Redesigning a minibinder against an L,D-transpeptidase catalytic domain

Target, the L,D-transpeptidase catalytic domain from Alteromonadales: MNKKQIKILAVVASSFISTSVFASDAEILKLGPYTGLLWPDGSGVIGKPYDVEKFKDRWSFLIKVDEMNDDQEITVDRKAYKNTDEFGKIRLSANIYLWLNISKAEEEILCVAGHDYPGKKAMIRVDKHDPIETNVSGCVALDDELDSLLKGGTKITIRGYHWPYGGAETFQIDLAGYTTTIDFLRGKRRE

Starting binder, 64 residues: SEREAYKRFEQRIADATNDEQLDEIREEIKNSPELGPKVREVLYQTVDGRKAQVEKERREREGQ

Structure prediction before any mutation:
Amino acid sequence: MNKKQIKILAVVASSFISTSVFASDAEILKLGPYTGLLWPDGSGVIGKPYDVEKFKDRWSFLIKVDEMNDDQEITVDRKAYKNTDEFGKIRLSANIYLWLNISKAEEEILCVAGHDYPGKKAMIRVDKHDPIETNVSGCVALDDELDSLLKGGTKITIRGYHWPYGGAETFQIDLAGYTTTIDFLRGKRRE
Amino acid sequence: SEREAYKRFEQRIADATNDEQLDEIREEIKNSPELGPKVREVLYQTVDGRKAQVEKERREREGQ
């Protein structure tokens, strides 16, 4: 083959390889009013198509086997935001977000992720209920009382400290879809 | 990866403030080699939801 034939053959081969883009590996989740995507690596998202009043993002999750101890890991996270004006304009946090580990029923935790200032504790508050102080890692047990507050709640306010900045950062997370998401994922636990 | 592309587009949709930006994002979703048809459809729904939000915000600013 001359160089022109080789180039043509290589372009066709590359195009053929690229056409695998039609093969999406994601599974569509139908969870009542919510939809989601589940990829083969155990990662996924759950939410509504962009909710004008409630969602700016979806709940993100990971279902994976921990390579160190063969235990199943199930984690969930959601972006935190601030309202910046009365028209519902939002600003997403770059560093602070909500993170949960629900791998084992007796050891579920909720954390203010991005809280990493040594010696300081984060704070969480569901709607207008009393604030709850975390440990210095930014975590608190996700006990039945807190879970019930989240399931019945509209928003959670989180406050954390991101090193090396001394000022607290306070954001909100919309709790819409929490119940659907957490129930789906708890159902994925292996017994 | 498809997941990484999904998250980038989702963030760009959330950051968009007008229909022109959202129409550009929709075209990029359509043409992205990283996305399969299932994920593309979910992103189109996300664009449509954001367009409704942007229009609602516009009407509230203008008193319409």

The site centres on target strands carrying Ile28, Leu37, Trp39 and Val45, together with loop residues Ser24, Pro49, Tyr50, Arg58 and Phe87 and the helical Val52. The binder's first helix rests Tyr6 on the strands and pairs Glu10 with target Arg58. Its third helix runs from target Ile28 past Val52 to Phe87.

All structures and effects described here are computational predictions, untested by experiment. Each variant is built on and compared with the baseline, the best design so far.

1. K38I+T46L+A52K is expected to leave affinity about the same. Binder Ile38 loses the lysine's hydrogen bond to the target Ala26 backbone, and Lys52 only grazes the surface. Target Arg58 loses its bonds to binder Thr46 and Glu10. The contacts do not explain why these losses cost so little, and the baseline stands.

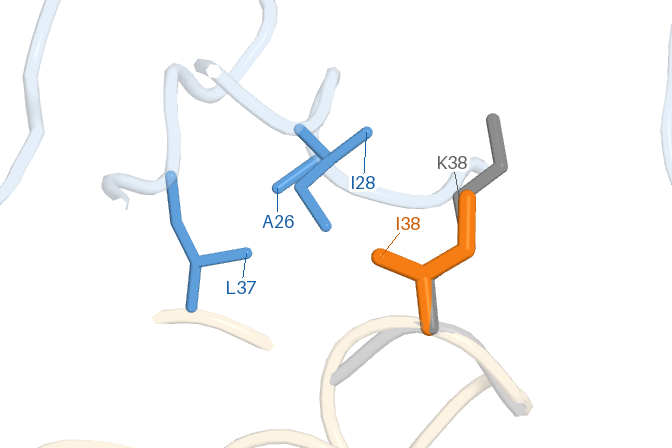
K38I near target Ala26, Ile28 and Leu37, with the old binder laid onto the new pose, the old side chain gray, the new one orange and target residues blue. Throughout, dashed lines are the polar contacts of just the one model drawn; the text counts only contacts that most of the models share.

2. R3I+G49Q is predicted to diminish binding and is dropped. Binder Arg3 had touched target Trp39, Asp41 and Ser43, while Gly49 lay close to target Tyr50 and Val52. The variant cannot be placed reliably, so lost polar bonds and crowding at position 49 are only possible causes.

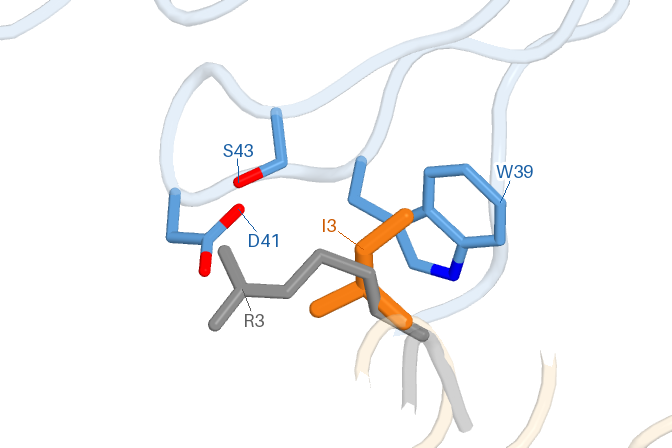
R3I with target Trp39, Asp41 and Ser43.

3. E10N+P37Q+R50M leaves predicted binding essentially unchanged. Binder Asn10 trades the salt bridge with target Arg58 for a hydrogen bond to Asp57, perhaps offsetting the loss by relieving repulsion between acids. Binder Gln37 remains peripheral, and Met50 loses the arginine's contact with target Tyr50. None is kept.

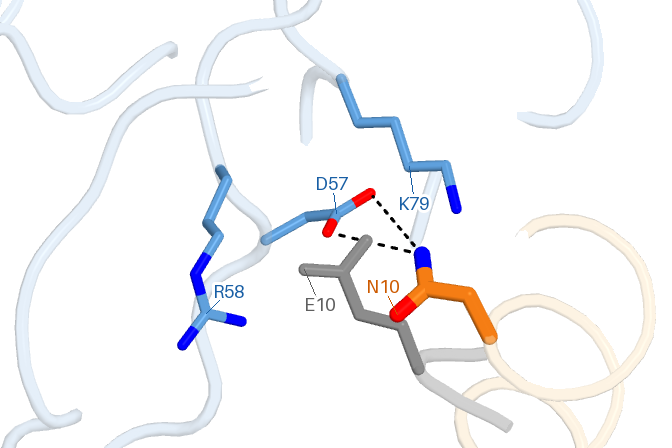
E10N with target Asp57, Arg58 and Lys79.

4. D48A+A52K+Q53Y is expected to enhance affinity and becomes the baseline. Binder Tyr53 spreads across target Val52, Glu53 and Lys54, where glutamine met only Val52. Binder Lys52 also settles against that valine, while Ala48 makes no lasting contact. Broader packing plausibly outweighs a lost salt bridge between binder Arg3 and target Asp41, though no single replacement can be credited.

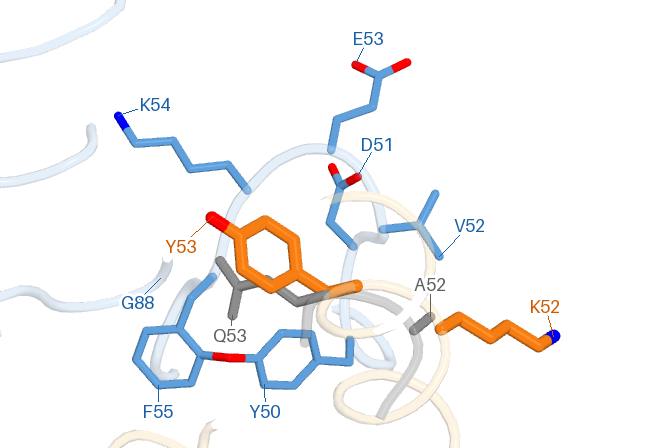
Q53Y+A52K with target Tyr50, Val52, Glu53 and Lys54.

5. E10D+A14G+V42Y is predicted to boost binding, and all three carry forward. The shorter binder Asp10 keeps the salt bridge to target Arg58 without crowding the like-charged Asp57. Binder Tyr42 covers target Thr35, Gly36 and Leu37, whereas valine reached only Leu37. Binder Gly14 makes little contact. Both charge placement and aromatic packing may contribute.

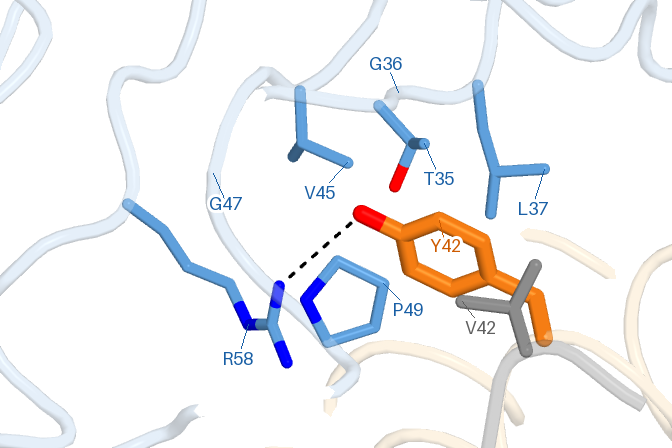
V42Y with target Thr35, Gly36 and Leu37.

6. V39I+G49A+R50M is expected to reduce affinity greatly and is discarded. Binder Val39 had rested on target Leu37, with Gly49 and Arg50 making only glancing contacts. No dependable binding arrangement emerges. Added bulk at 39 or 49 may obstruct the helix, but the cause is unresolved.

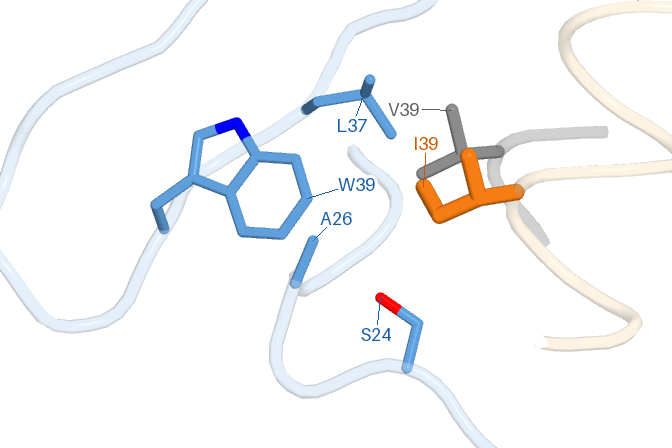
V39I with target Ser24, Leu37 and Trp39.

7. T46F is predicted to diminish binding sharply, so the baseline stands. Binder Thr46 had hydrogen-bonded to target Arg58; phenylalanine lies against the arginine but has no hydroxyl to offer. Binder Tyr53 also loses target Lys54. In this setting, the ring apparently fails to repay the lost interactions.

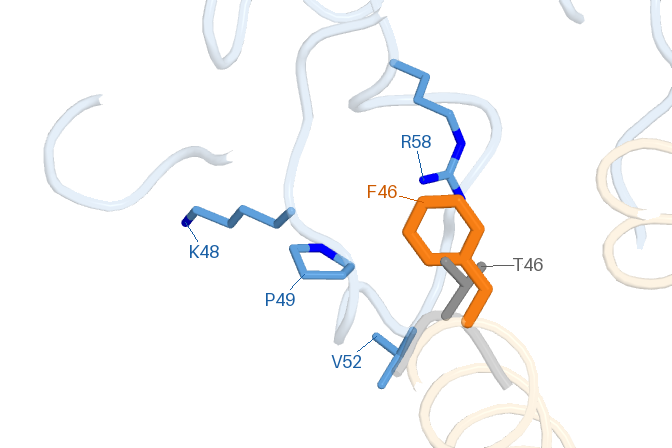
T46F with target Pro49, Val52 and Arg58.

8. K38I alone is expected to enhance affinity and is adopted. Binder Ile38 retains the lysine's contact with target Ile28 and adds Ser24. The backbones of binder Gly36, Ile38 and Val39 now all hydrogen-bond to that serine, suggesting a better-seated start to the third helix. The accompanying replacements in variant 1 may have masked this benefit.

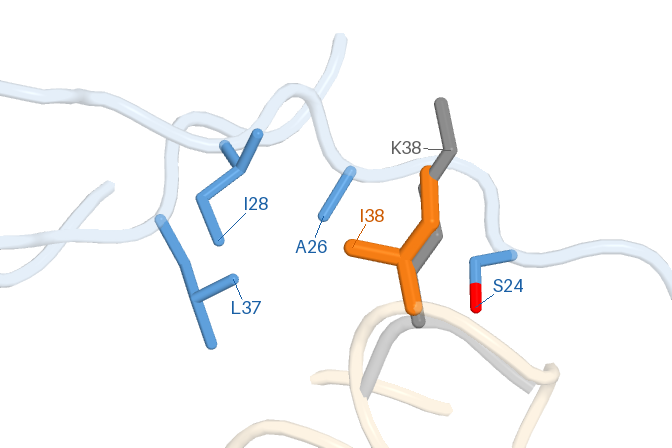
K38I with target Ser24, Ala26 and Ile28.

9. D10E+T46R+G49R is predicted to diminish binding severely and is dropped. Target Arg58 loses its salt bridge to binder position 10 and its hydrogen bonds to Tyr6 and Thr46, and faces a positive Arg46 instead. Binder Arg49 gains packing against target Pro49. Repulsion and lost polar partners are a likely explanation.

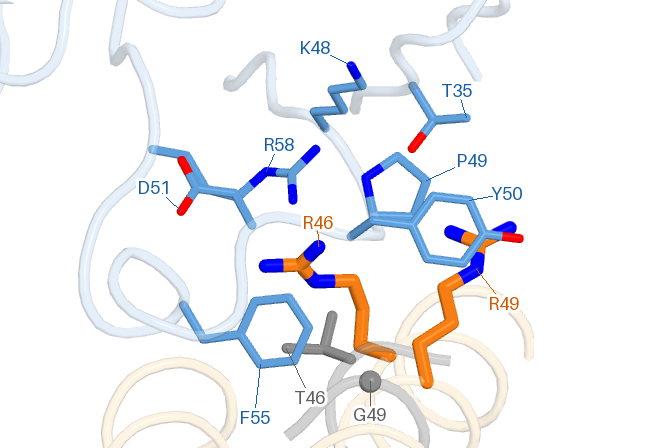
T46R+G49R with target Pro49, Tyr50 and Arg58.

10. Y6V+Q11I+G14V is expected to reduce affinity greatly and is set aside. Binder Tyr6 had spanned target Leu37, Trp39 and Val45 and bonded to Arg58; valine reaches only Trp39. Binder Ile11 remains marginal, while Val14 gains target Val52. Losing the ring probably matters, although it is not tested alone.

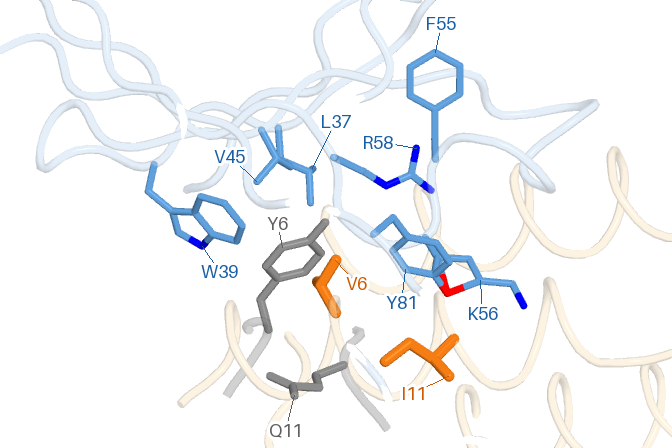
Y6V+Q11I with target Leu37, Trp39, Val45, Arg58 and Tyr81.

11. E57L is predicted to boost binding and joins the baseline. Both side chains meet target Phe87, but leucine presumably suits the nonpolar ring better than a carboxylate does. Binder Thr17 now also reaches that ring, binder Tyr42 gains target Ile28, and binder Arg61 hydrogen-bonds to the target Glu86 backbone.

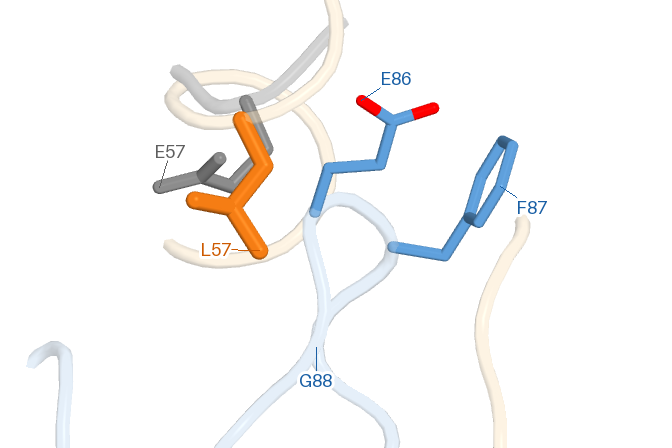
E57L with target Glu86, Phe87 and Gly88.

12. L57F is expected to reduce affinity, so leucine stays. Binder Phe57 touches target Glu86 as well as Phe87, but the new contacts of binder Thr17 and Tyr42 disappear, as does a hydrogen bond from binder Arg50 to the target Gly88 backbone. The larger ring seems to disturb the fit elsewhere.

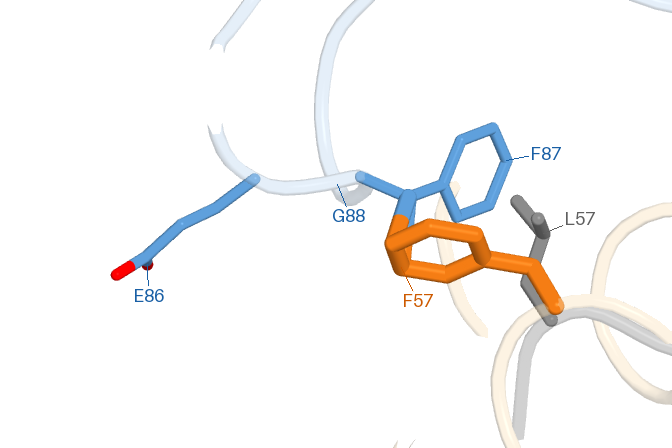
L57F with target Glu86, Phe87 and Gly88.

13. With R50W+R61I, predicted affinity holds steady, and neither is kept. Binder Trp50 lies against target Val52 and Lys89 instead of Phe55 and Gly88, while binder Ile61 keeps target Phe87 but releases Glu86. New nonpolar packing may roughly balance the two hydrogen bonds lost with the arginines.

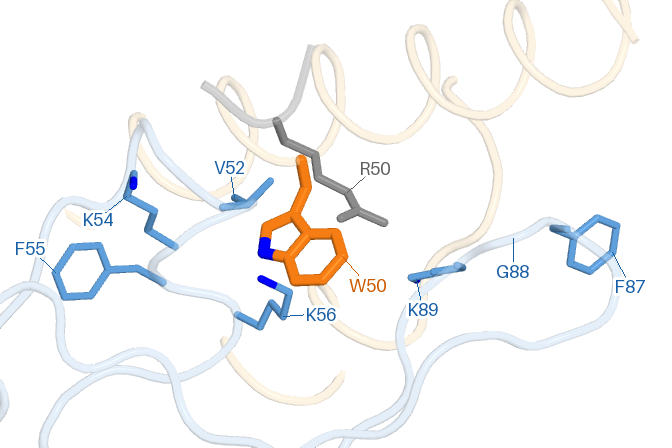
R50W with target Val52, Phe55, Gly88 and Lys89.

14. G14D+R50M is predicted to diminish binding sharply and is discarded. Binder Asp14 places a charge against nonpolar target Leu92, and binder Met50 gives up target Phe55 and Gly88 without finding a stable partner. Binder Tyr42 and Gln45 also lose contacts. Either replacement could be responsible.

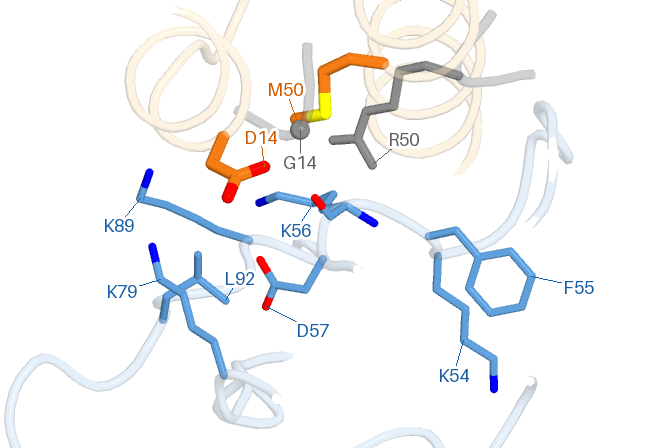
G14D+R50M with target Phe55, Lys89 and Leu92.

15. Y42N is expected to reduce affinity, and tyrosine is retained. Binder Tyr42 had covered target Ile28, Thr35, Gly36, Leu37, Pro49 and Arg58, with a hydrogen bond to the Thr35 backbone. Asparagine keeps only Leu37 and appears too small to span this surface.

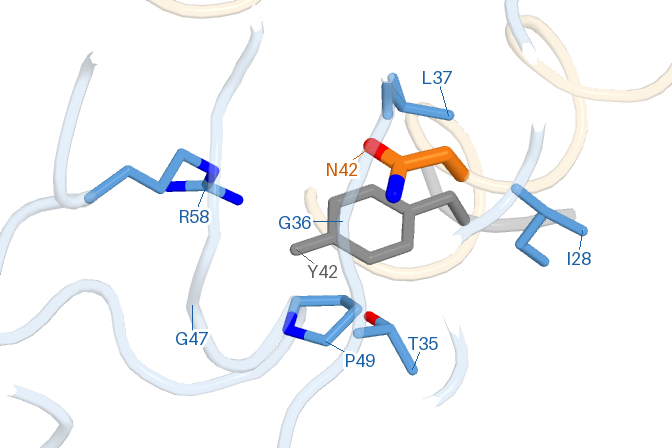
Y42N with target Ile28, Thr35, Leu37 and Pro49.

16. T46F+R50M is predicted to boost binding and becomes the baseline. The binder shifts, giving up hydrogen bonds from Thr46 to target Arg58 and from binder Arg50 to target Gly88. Both new side chains leave target Phe55 for Val52 and Lys56, and the ring also lies against Arg58. Since T46F alone fared badly, the pair may cooperate as a nonpolar patch, although the baseline has also changed since variant 7.

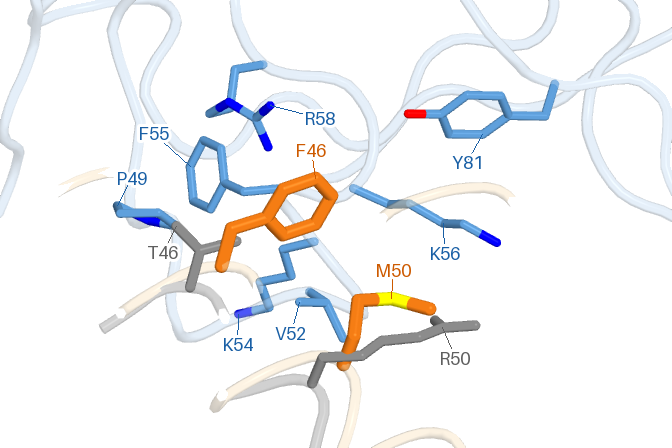
T46F+R50M with target Val52, Phe55, Lys56 and Arg58.

17. R3E+F46V+G49K is expected to reduce affinity greatly and is dropped. No reliable complex is obtained. The variant reverses a binder charge beside target Trp39 and Ser43, removes the ring against target Val52, Lys56 and Arg58, and enlarges binder Gly49. Any of these could be harmful.

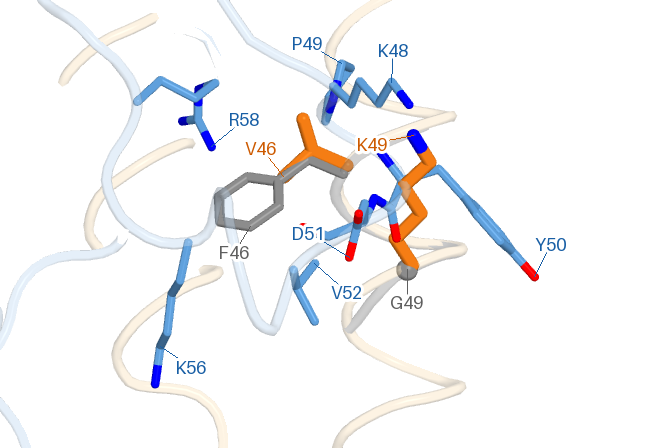
F46V+G49K, laid onto the earlier design's pose, with target Tyr50, Val52, Lys56 and Arg58.

18. Y42L is predicted to diminish binding severely and is not kept. Binder Tyr42 had bridged the target strands to Pro49 and Arg58, and with leucine no convincing placement is found. Hydrophobicity alone seems unable to substitute for the reach and flat face of tyrosine.

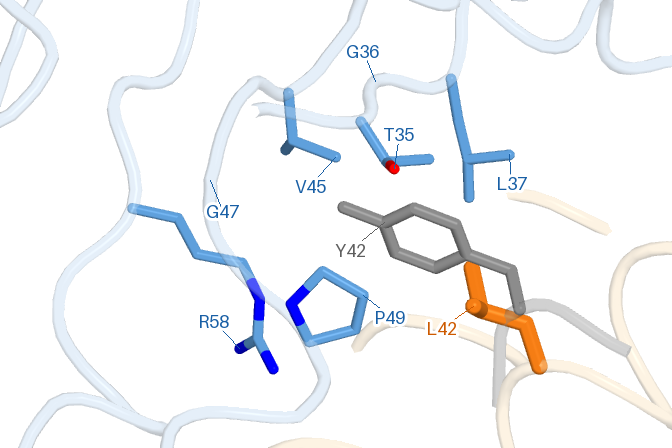
Y42L with target Thr35, Leu37, Val45, Pro49 and Arg58.

The best design is variant 16, which carries E10D+A14G+K38I+V42Y+T46F+D48A+R50M+A52K+Q53Y+E57L. Its interface is modelled with confidence, and it is predicted to bind far better than the starting binder.

Final binder: SEREAYKRFDQRIGDATNDEQLDEIREEIKNSPELGPIVREYLYQFVAGMKKYVEKLRREREGQ

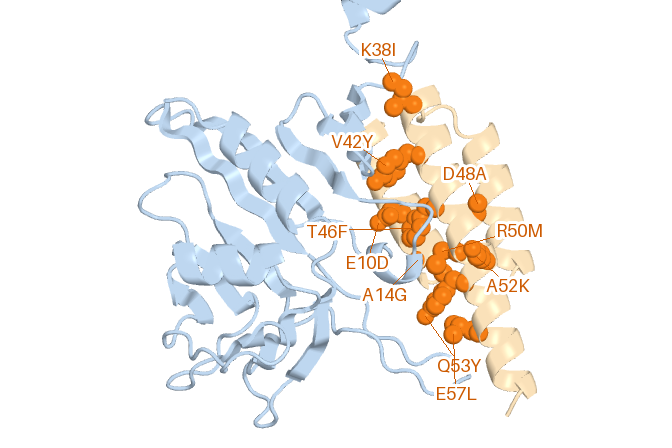
The final complex, with the target pale blue, the binder pale orange and side chains that differ from the start as orange spheres.

The predictions favor a binder that covers the target strands around Leu37, Trp39 and Val45 with aromatic side chains: tyrosine at 42 and, on less direct evidence, at 6. They favor medium-sized aliphatic residues toward both ends of the third helix, with binder Ile38 beside target Ser24 and binder Leu57 on target Phe87. Between these, binder Phe46 and Met50 are favored together against target Val52 and Lys56, with binder Tyr53 extending the patch to target Glu53. A short acid at binder position 10 complements target Arg58.

The predictions argue against shrinking Tyr6 or Tyr42, enlarging Leu57 to phenylalanine, or placing a positive charge beside target Arg58. Binder Arg3, Gly14 and Gly49 are best preserved, since every variant replacing them fares worse, though always alongside other changes. Phe46 and Met50 are best treated as a pair, because neither appears in an improved design without the other.